User: The target is an Lsm domain-containing protein from Venturia: MDPYTYLMQFVNQTLRIEIHDERFFIGRLKCVDQGCNLILVGTHEYRPPTDVQDQRRLITLGRHPTGHIPYESRFVGLVVIPKTQQRRLELEQQASDTNARAPFQLSPHGDHREPLRLV

The starting nanobody, numbered sequentially along the chain, is: QVQLVESGGGLVQAGGSLRLSCAASGRTSGISTMAWFRQAPGKEREFVAAVYLNGSTKYADSVKGRFTISRDNAKNTVFLQMNSLKPEDTAVYYCAARRIITLRLGEEEFSYWGQGTQVTVSS

Expert: Every structure and binding effect discussed here is computed rather than measured.

User: What is the predicted effect of Ser56Asp on binding?

Expert: None. In the nanobody's CDR2, Ser56 only grazes the target's Met1. Aspartate rests against it more fully, to no clear benefit, so the starting design remains the running best.

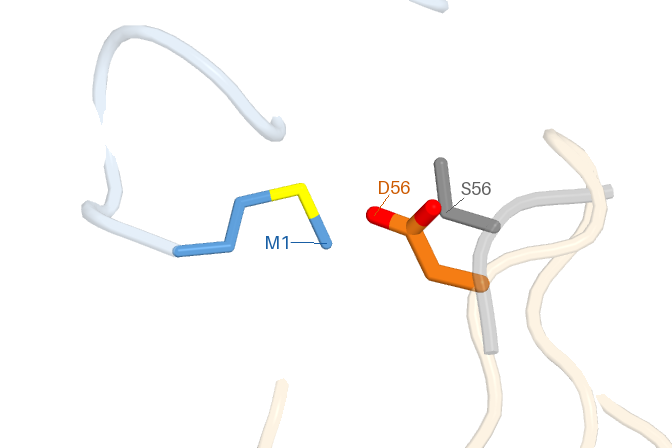
Ser56Asp beside Met1, with the old side chain gray, the new one orange and target residues blue. The close-ups each come from a single predicted structure, whose polar contacts are dashed; the description keeps to bonds found in a majority of the models.

User: What's the predicted outcome of Gly30Phe + Glu108Pro?

Expert: A large reduction, with no reliable pose. Gly30 in CDR1 brushes the target's Leu91 and Glu92, while Glu108 in CDR3 makes no lasting contact. Phenylalanine may crowd the interface, or proline may distort CDR3.

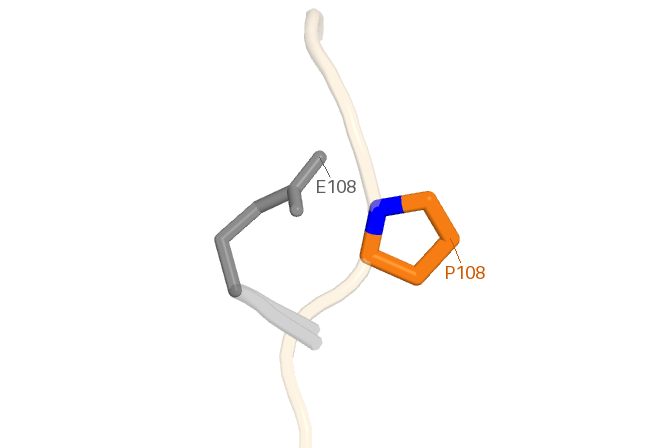
Glu108Pro laid onto the earlier pose, with no target residue close enough to draw.

User: Would you keep Arg99Pro + Leu103Glu or drop it?

Expert: Drop it; predicted binding suffers badly. The pose shifts, and although Pro99 in CDR3 retains a backbone hydrogen bond with the target's Leu91, it loses arginine's contact with Glu90. Leu103 lies against the target's Met1 and Tyr6, whereas glutamate reaches only Tyr6. A charge may suit that largely nonpolar patch poorly.

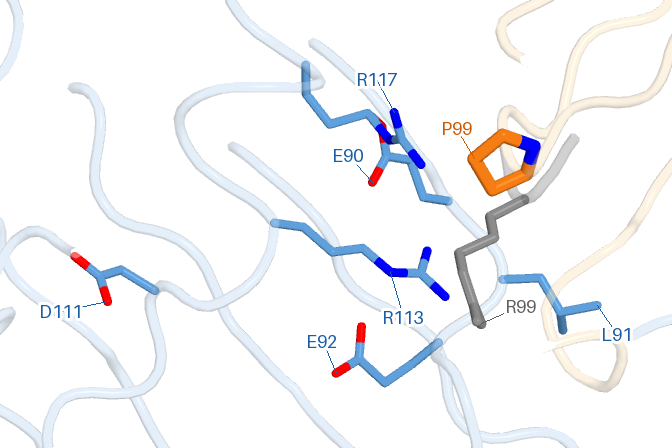
Arg99Pro near the target's Glu90, Leu91 and Glu92.

User: Is Arg99Trp + Thr102Trp tolerated without loss of predicted affinity?

Expert: No, much is lost, and the model cannot place the nanobody with confidence. Arg99 adjoins the target's strand at Glu90 and Leu91, and Thr102's backbone hydrogen-bonds to the target's Tyr6. Two bulky rings may not fit this stretch of CDR3.

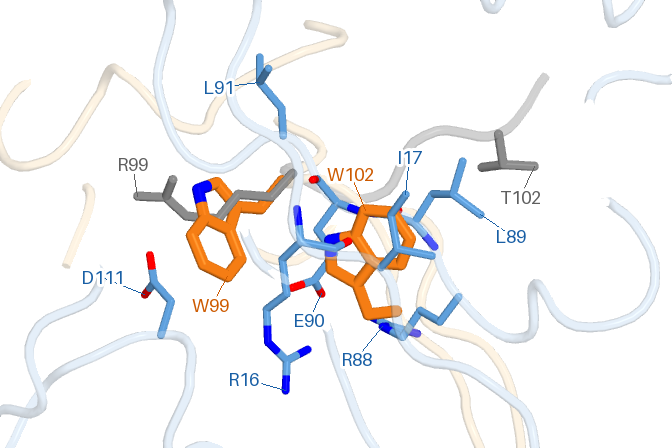
Arg99Trp + Thr102Trp laid onto the earlier pose, near the target's Arg88 to Leu91.

User: Briefly, what is the predicted consequence of Tyr52Asn + Ile101Phe?

Expert: Steep decline, without a trustworthy pose. Tyr52 in CDR2 covers the target's Met1 and Tyr6. Ile101 in CDR3 nestles among the target's Tyr6, Phe10, Leu15, Leu89, Glu90 and Leu91, pairing its backbone with Leu89. Asparagine offers less nonpolar surface and phenylalanine may overfill the pocket, so either could be responsible.

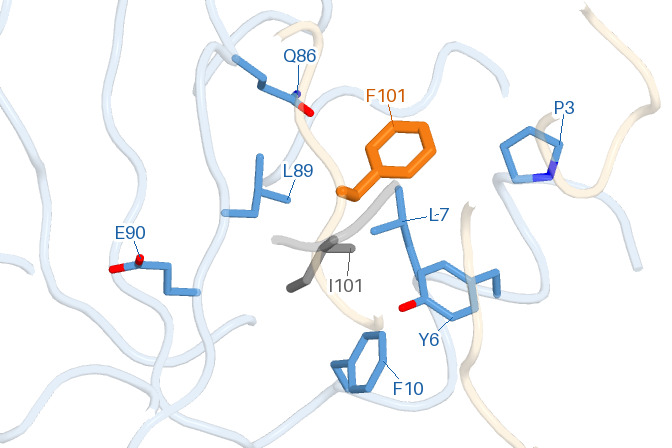
Ile101Phe with the target's Tyr6, Leu7, Phe10 and Leu89.

User: How does predicted binding respond to Ser56Asp + Leu103Met?

Expert: It improves, making this the running best. Met103 keeps the contact with the target's Tyr6 and trades Met1 for Asp2 and Pro3, while Asp56 only skims Met1. Since Ser56Asp alone is neutral, methionine probably supplies the gain, perhaps because its flexible chain follows the start of the target's helix.

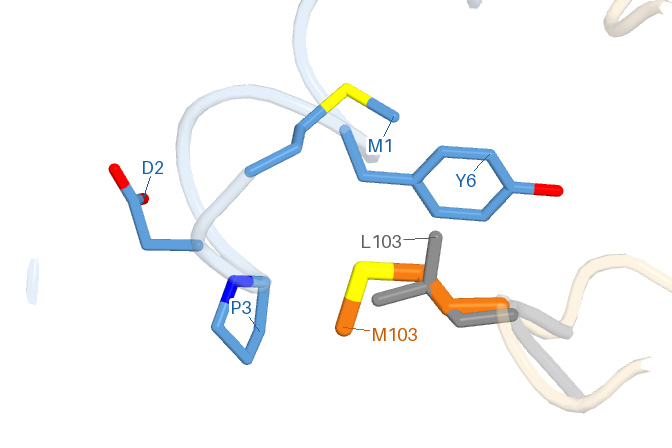
Leu103Met beside the target's Met1, Asp2, Pro3 and Tyr6.

User: Should Ser29Leu + Gly30Tyr be kept or dropped?

Expert: Dropped; predicted binding is far weaker. Ser29's backbone hydrogen bonds with the target's Gln94 disappear as the nanobody adopts a different pose. Leu29 now meets the target's Phe24, and Tyr30 lightly touches its Arg16, Arg88 and Glu90. The enlarged CDR1 may no longer fit its original site.

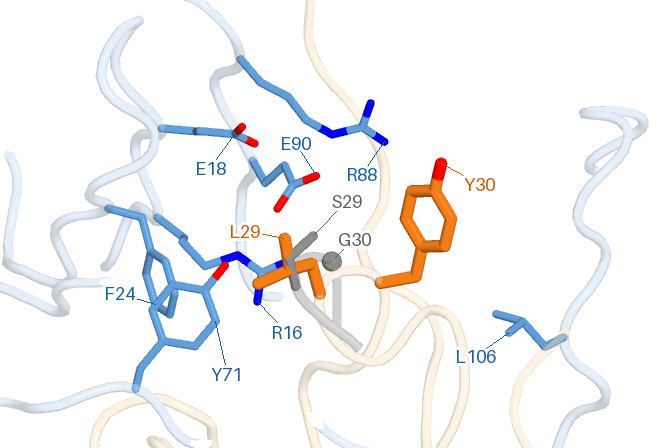
Ser29Leu + Gly30Tyr near the target's Arg16, Phe24, Arg88 and Glu90, with the old binder laid onto the new pose.

User: Does predicted affinity survive Ser29Asp + Thr33Ile?

Expert: No, it falls sharply, and no convincing pose emerges. Ser29 holds CDR1 to the target's Gln94, and Thr33 just reaches the target's Tyr6. Added charge or bulk could unsettle the loop, but the contacts don't say which.

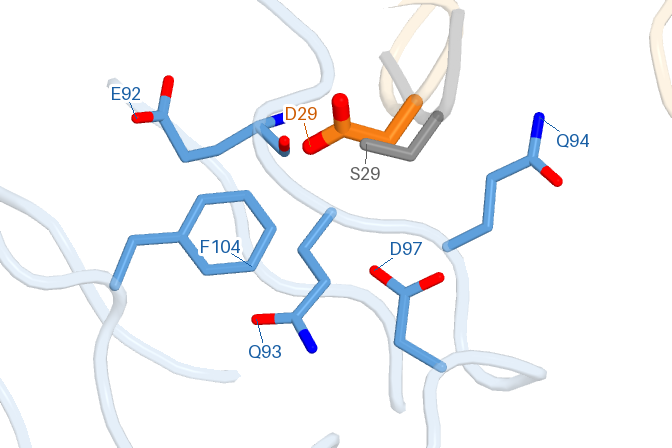
Ser29Asp laid onto the earlier pose, near the target's Glu92, Gln93, Gln94 and Asp97.

User: Sum up the predicted effect of Leu53Ser.

Expert: Severe decline. Leu53 in CDR2 sits against the target's Phe10. Serine gives that up and hydrogen-bonds to the target's Gln9 instead. Covering the aromatic ring appears to be worth much more than this polar contact.

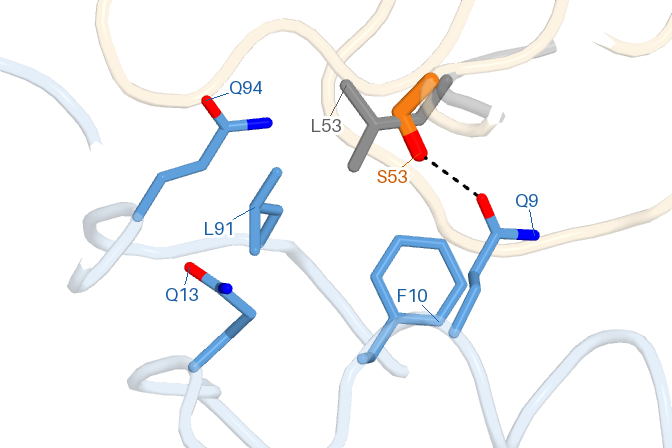
Leu53Ser beside the target's Gln9 and Phe10.

User: What binding outcome is expected from Ile100Leu?

Expert: An improvement, and it becomes the running best. Both side chains lean on the target's Arg88 from CDR3, and the nanobody's Ser29 gains contact with the target's Asp97. Leucine branches farther from the backbone and may sit more comfortably, though the contacts don't establish why it helps.

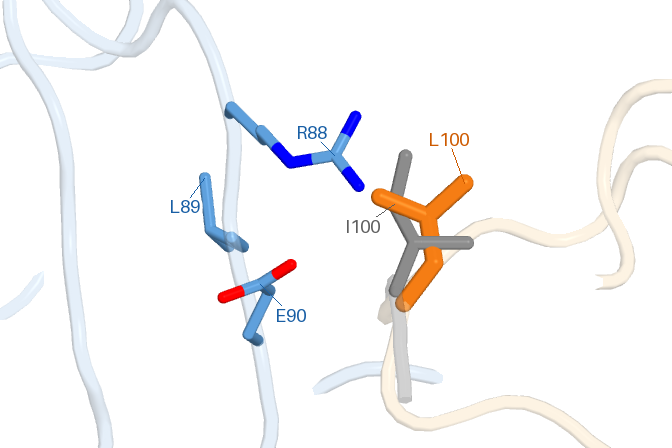
Ile100Leu beside the target's Arg88, Leu89 and Glu90.

User: Keep or drop Tyr52Leu + Thr102Ile?

Expert: Drop it; predicted binding suffers greatly, and the pose is uncertain. Tyr52 and Thr102 both engage the target's Tyr6. The changes remove an aromatic ring and two hydroxyls, so nonpolar character alone seems insufficient here.

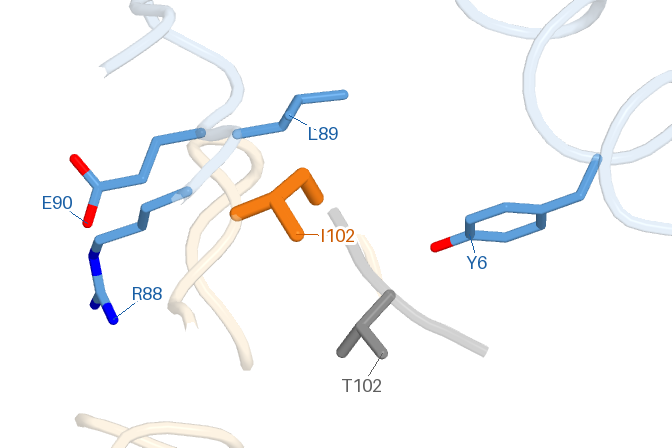
Thr102Ile laid onto the earlier pose, near the target's Tyr6, Arg88 and Leu89.

User: Is Arg27Lys + Tyr52Arg predicted to be tolerated?

Expert: No, the loss is large, with no dependable placement. Arg27 in CDR1 has no persistent contact, and lysine preserves its charge. Suspicion therefore falls on replacing Tyr52's ring beside the target's Met1 and Tyr6, although that change is never tested alone.

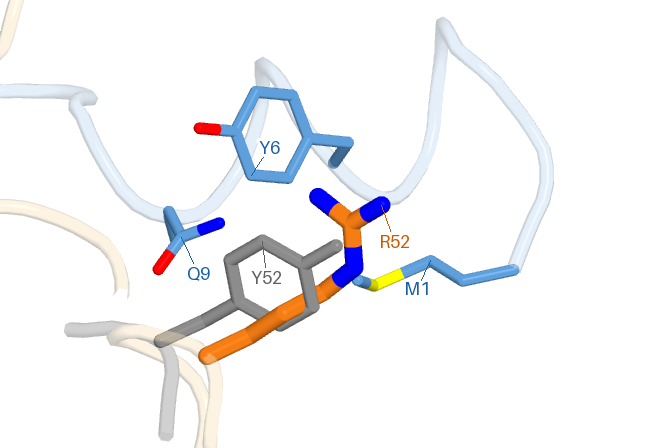
Tyr52Arg laid onto the earlier pose, near the target's Met1, Tyr6 and Gln9.

User: In short, what is predicted for Gly30Glu + Ile101Met?

Expert: Sharp decline, and the model settles on no firm pose. Glutamate at position 30 could be repelled by the target's Glu92, or be too large. Methionine may fill the pocket around the target's Phe10 and Leu89 less snugly than branched Ile101.

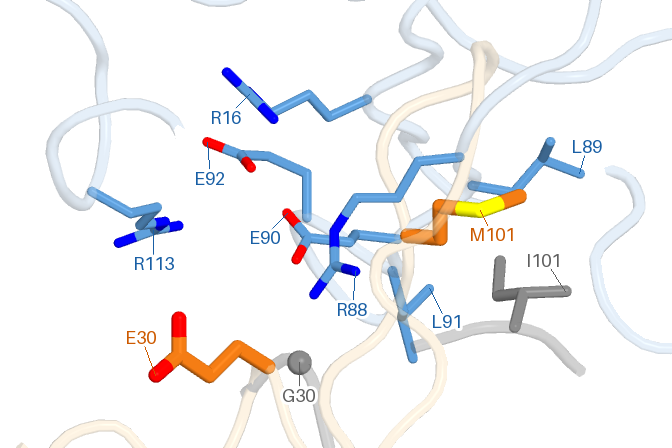
Gly30Glu + Ile101Met laid onto the earlier pose, along the target's Arg88 to Glu92.

User: What's the computed binding outcome of Gly30Val + Leu100Ile?

Expert: A reduction. Val30 presses on the target's Glu92, Ile100 still meets Arg88, and the nanobody's Arg99 gains a salt bridge with Glu90. However, its Ser29 loses a backbone hydrogen bond to the target's Gln94. Undoing the favorable leucine may explain the decline, so valine's share is unclear.

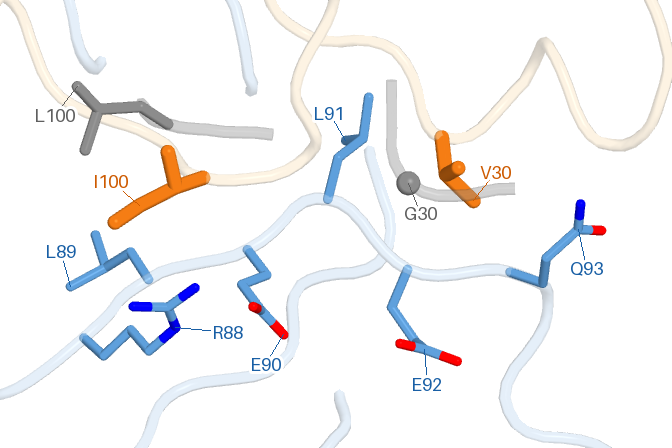
Gly30Val + Leu100Ile along the target's Arg88 to Gln93.

User: Would you keep Ser32Ala + Asn54Arg?

Expert: Keep it as the running best; predicted binding improves. Ala32 in CDR1 preserves serine's contacts with the target's Phe10 and Leu91, plausibly suiting those nonpolar neighbors. Arg54 in CDR2 retains asparagine's contacts with the target's Gln9 and adds a hydrogen bond to its backbone. The nanobody's Asp56 now bonds to Gln9 too, and its Arg99 rests on the target's Glu90. Its Ser29 and Ile31 each lose a backbone hydrogen bond to the target's Gln94, as Leu53 does to Gln9. Neither change can be credited alone.

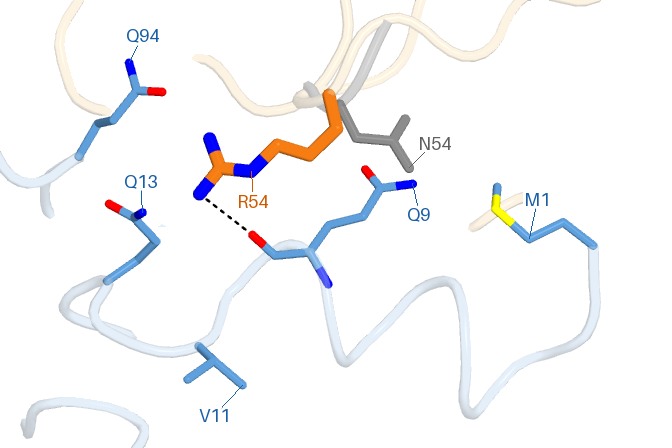
Asn54Arg near the target's Gln9, Val11 and Gln13.

User: Is Ile101Leu tolerated without loss of modelled affinity?

Expert: No, affinity is predicted to fall. Leucine keeps most pocket contacts, but a backbone hydrogen bond replaces the packing against the target's Tyr6. The nanobody's Leu53 gains contacts with the target's Gln9 and Leu91, while its Asp56 loses the bond to Gln9 and its Met103 leaves Asp2. The pocket seems sensitive to shape even at equal side-chain size.

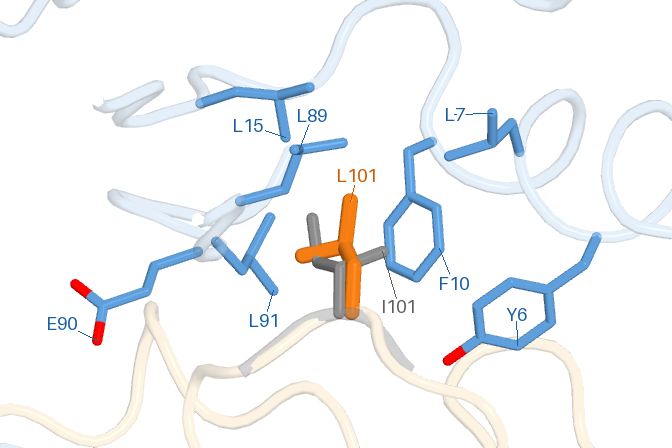
Ile101Leu among the target's Tyr6, Phe10, Leu15 and Leu89, with the old binder laid onto the new pose.

User: A verdict on the predicted effect of Arg54Gln + Asp56Gly?

Expert: Decline. Gln54 still touches the target's Gln9 but lacks arginine's bond to its backbone. Gly56 gives up both the target's Met1 and Gln9, and the nanobody's Arg99 comes away from the target's Glu90. Thinning the hydrogen bonds around Gln9 is a plausible cause.

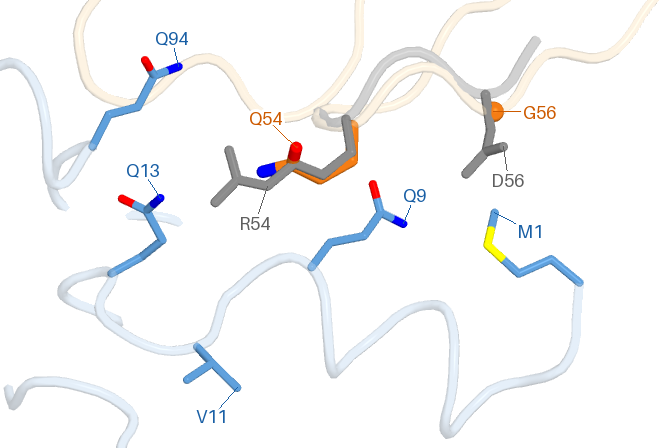
Arg54Gln + Asp56Gly near the target's Met1 and Gln9.

User: Which design is best overall?

Expert: The one carrying Ser32Ala + Asn54Arg + Ser56Asp + Ile100Leu + Leu103Met. It has a confidently modelled interface and is predicted to bind far better than the start: QVQLVESGGGLVQAGGSLRLSCAASGRTSGIATMAWFRQAPGKEREFVAAVYLRGDTKYADSVKGRFTISRDNAKNTVFLQMNSLKPEDTAVYYCAARRLITMRLGEEEFSYWGQGTQVTVSS

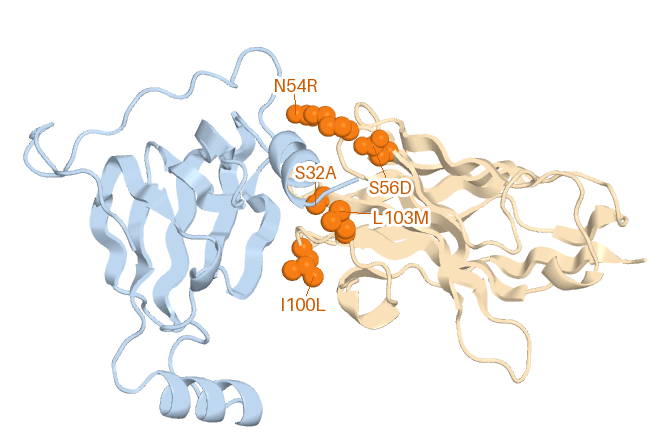
The final complex, with the target pale blue, the nanobody pale orange and changed side chains as orange spheres.

User: What does this target want from a binder?

Expert: The predictions favor a CDR3 that pairs its backbone with the target's Leu89 and Leu91 and sets Ile101 between that strand and the helix bearing Tyr6 and Phe10. Around it, they favor the nanobody's Arg99 by the target's Glu90 and Glu92, Leu100 on Arg88, Thr102 by Tyr6, and flexible Met103 over Asp2, Pro3 and Tyr6.

In CDR2, they favor aromatic Tyr52 on the target's Met1 and Tyr6, nonpolar Leu53 on Phe10, and Arg54 and Asp56 hydrogen-bonding to Gln9. In CDR1, they favor small residues: Ser29 paired with the target's Gln94, Gly30, and Ala32 against Phe10 and Leu91.

The clearest changes to avoid are swapping Leu53 for a small polar residue and reshaping Ile101. Replacing Tyr52, Arg99 or Thr102, putting a charge at 103, or adding bulk or charge at 29 and 30 also looks unfavorable, though that evidence comes only from paired changes.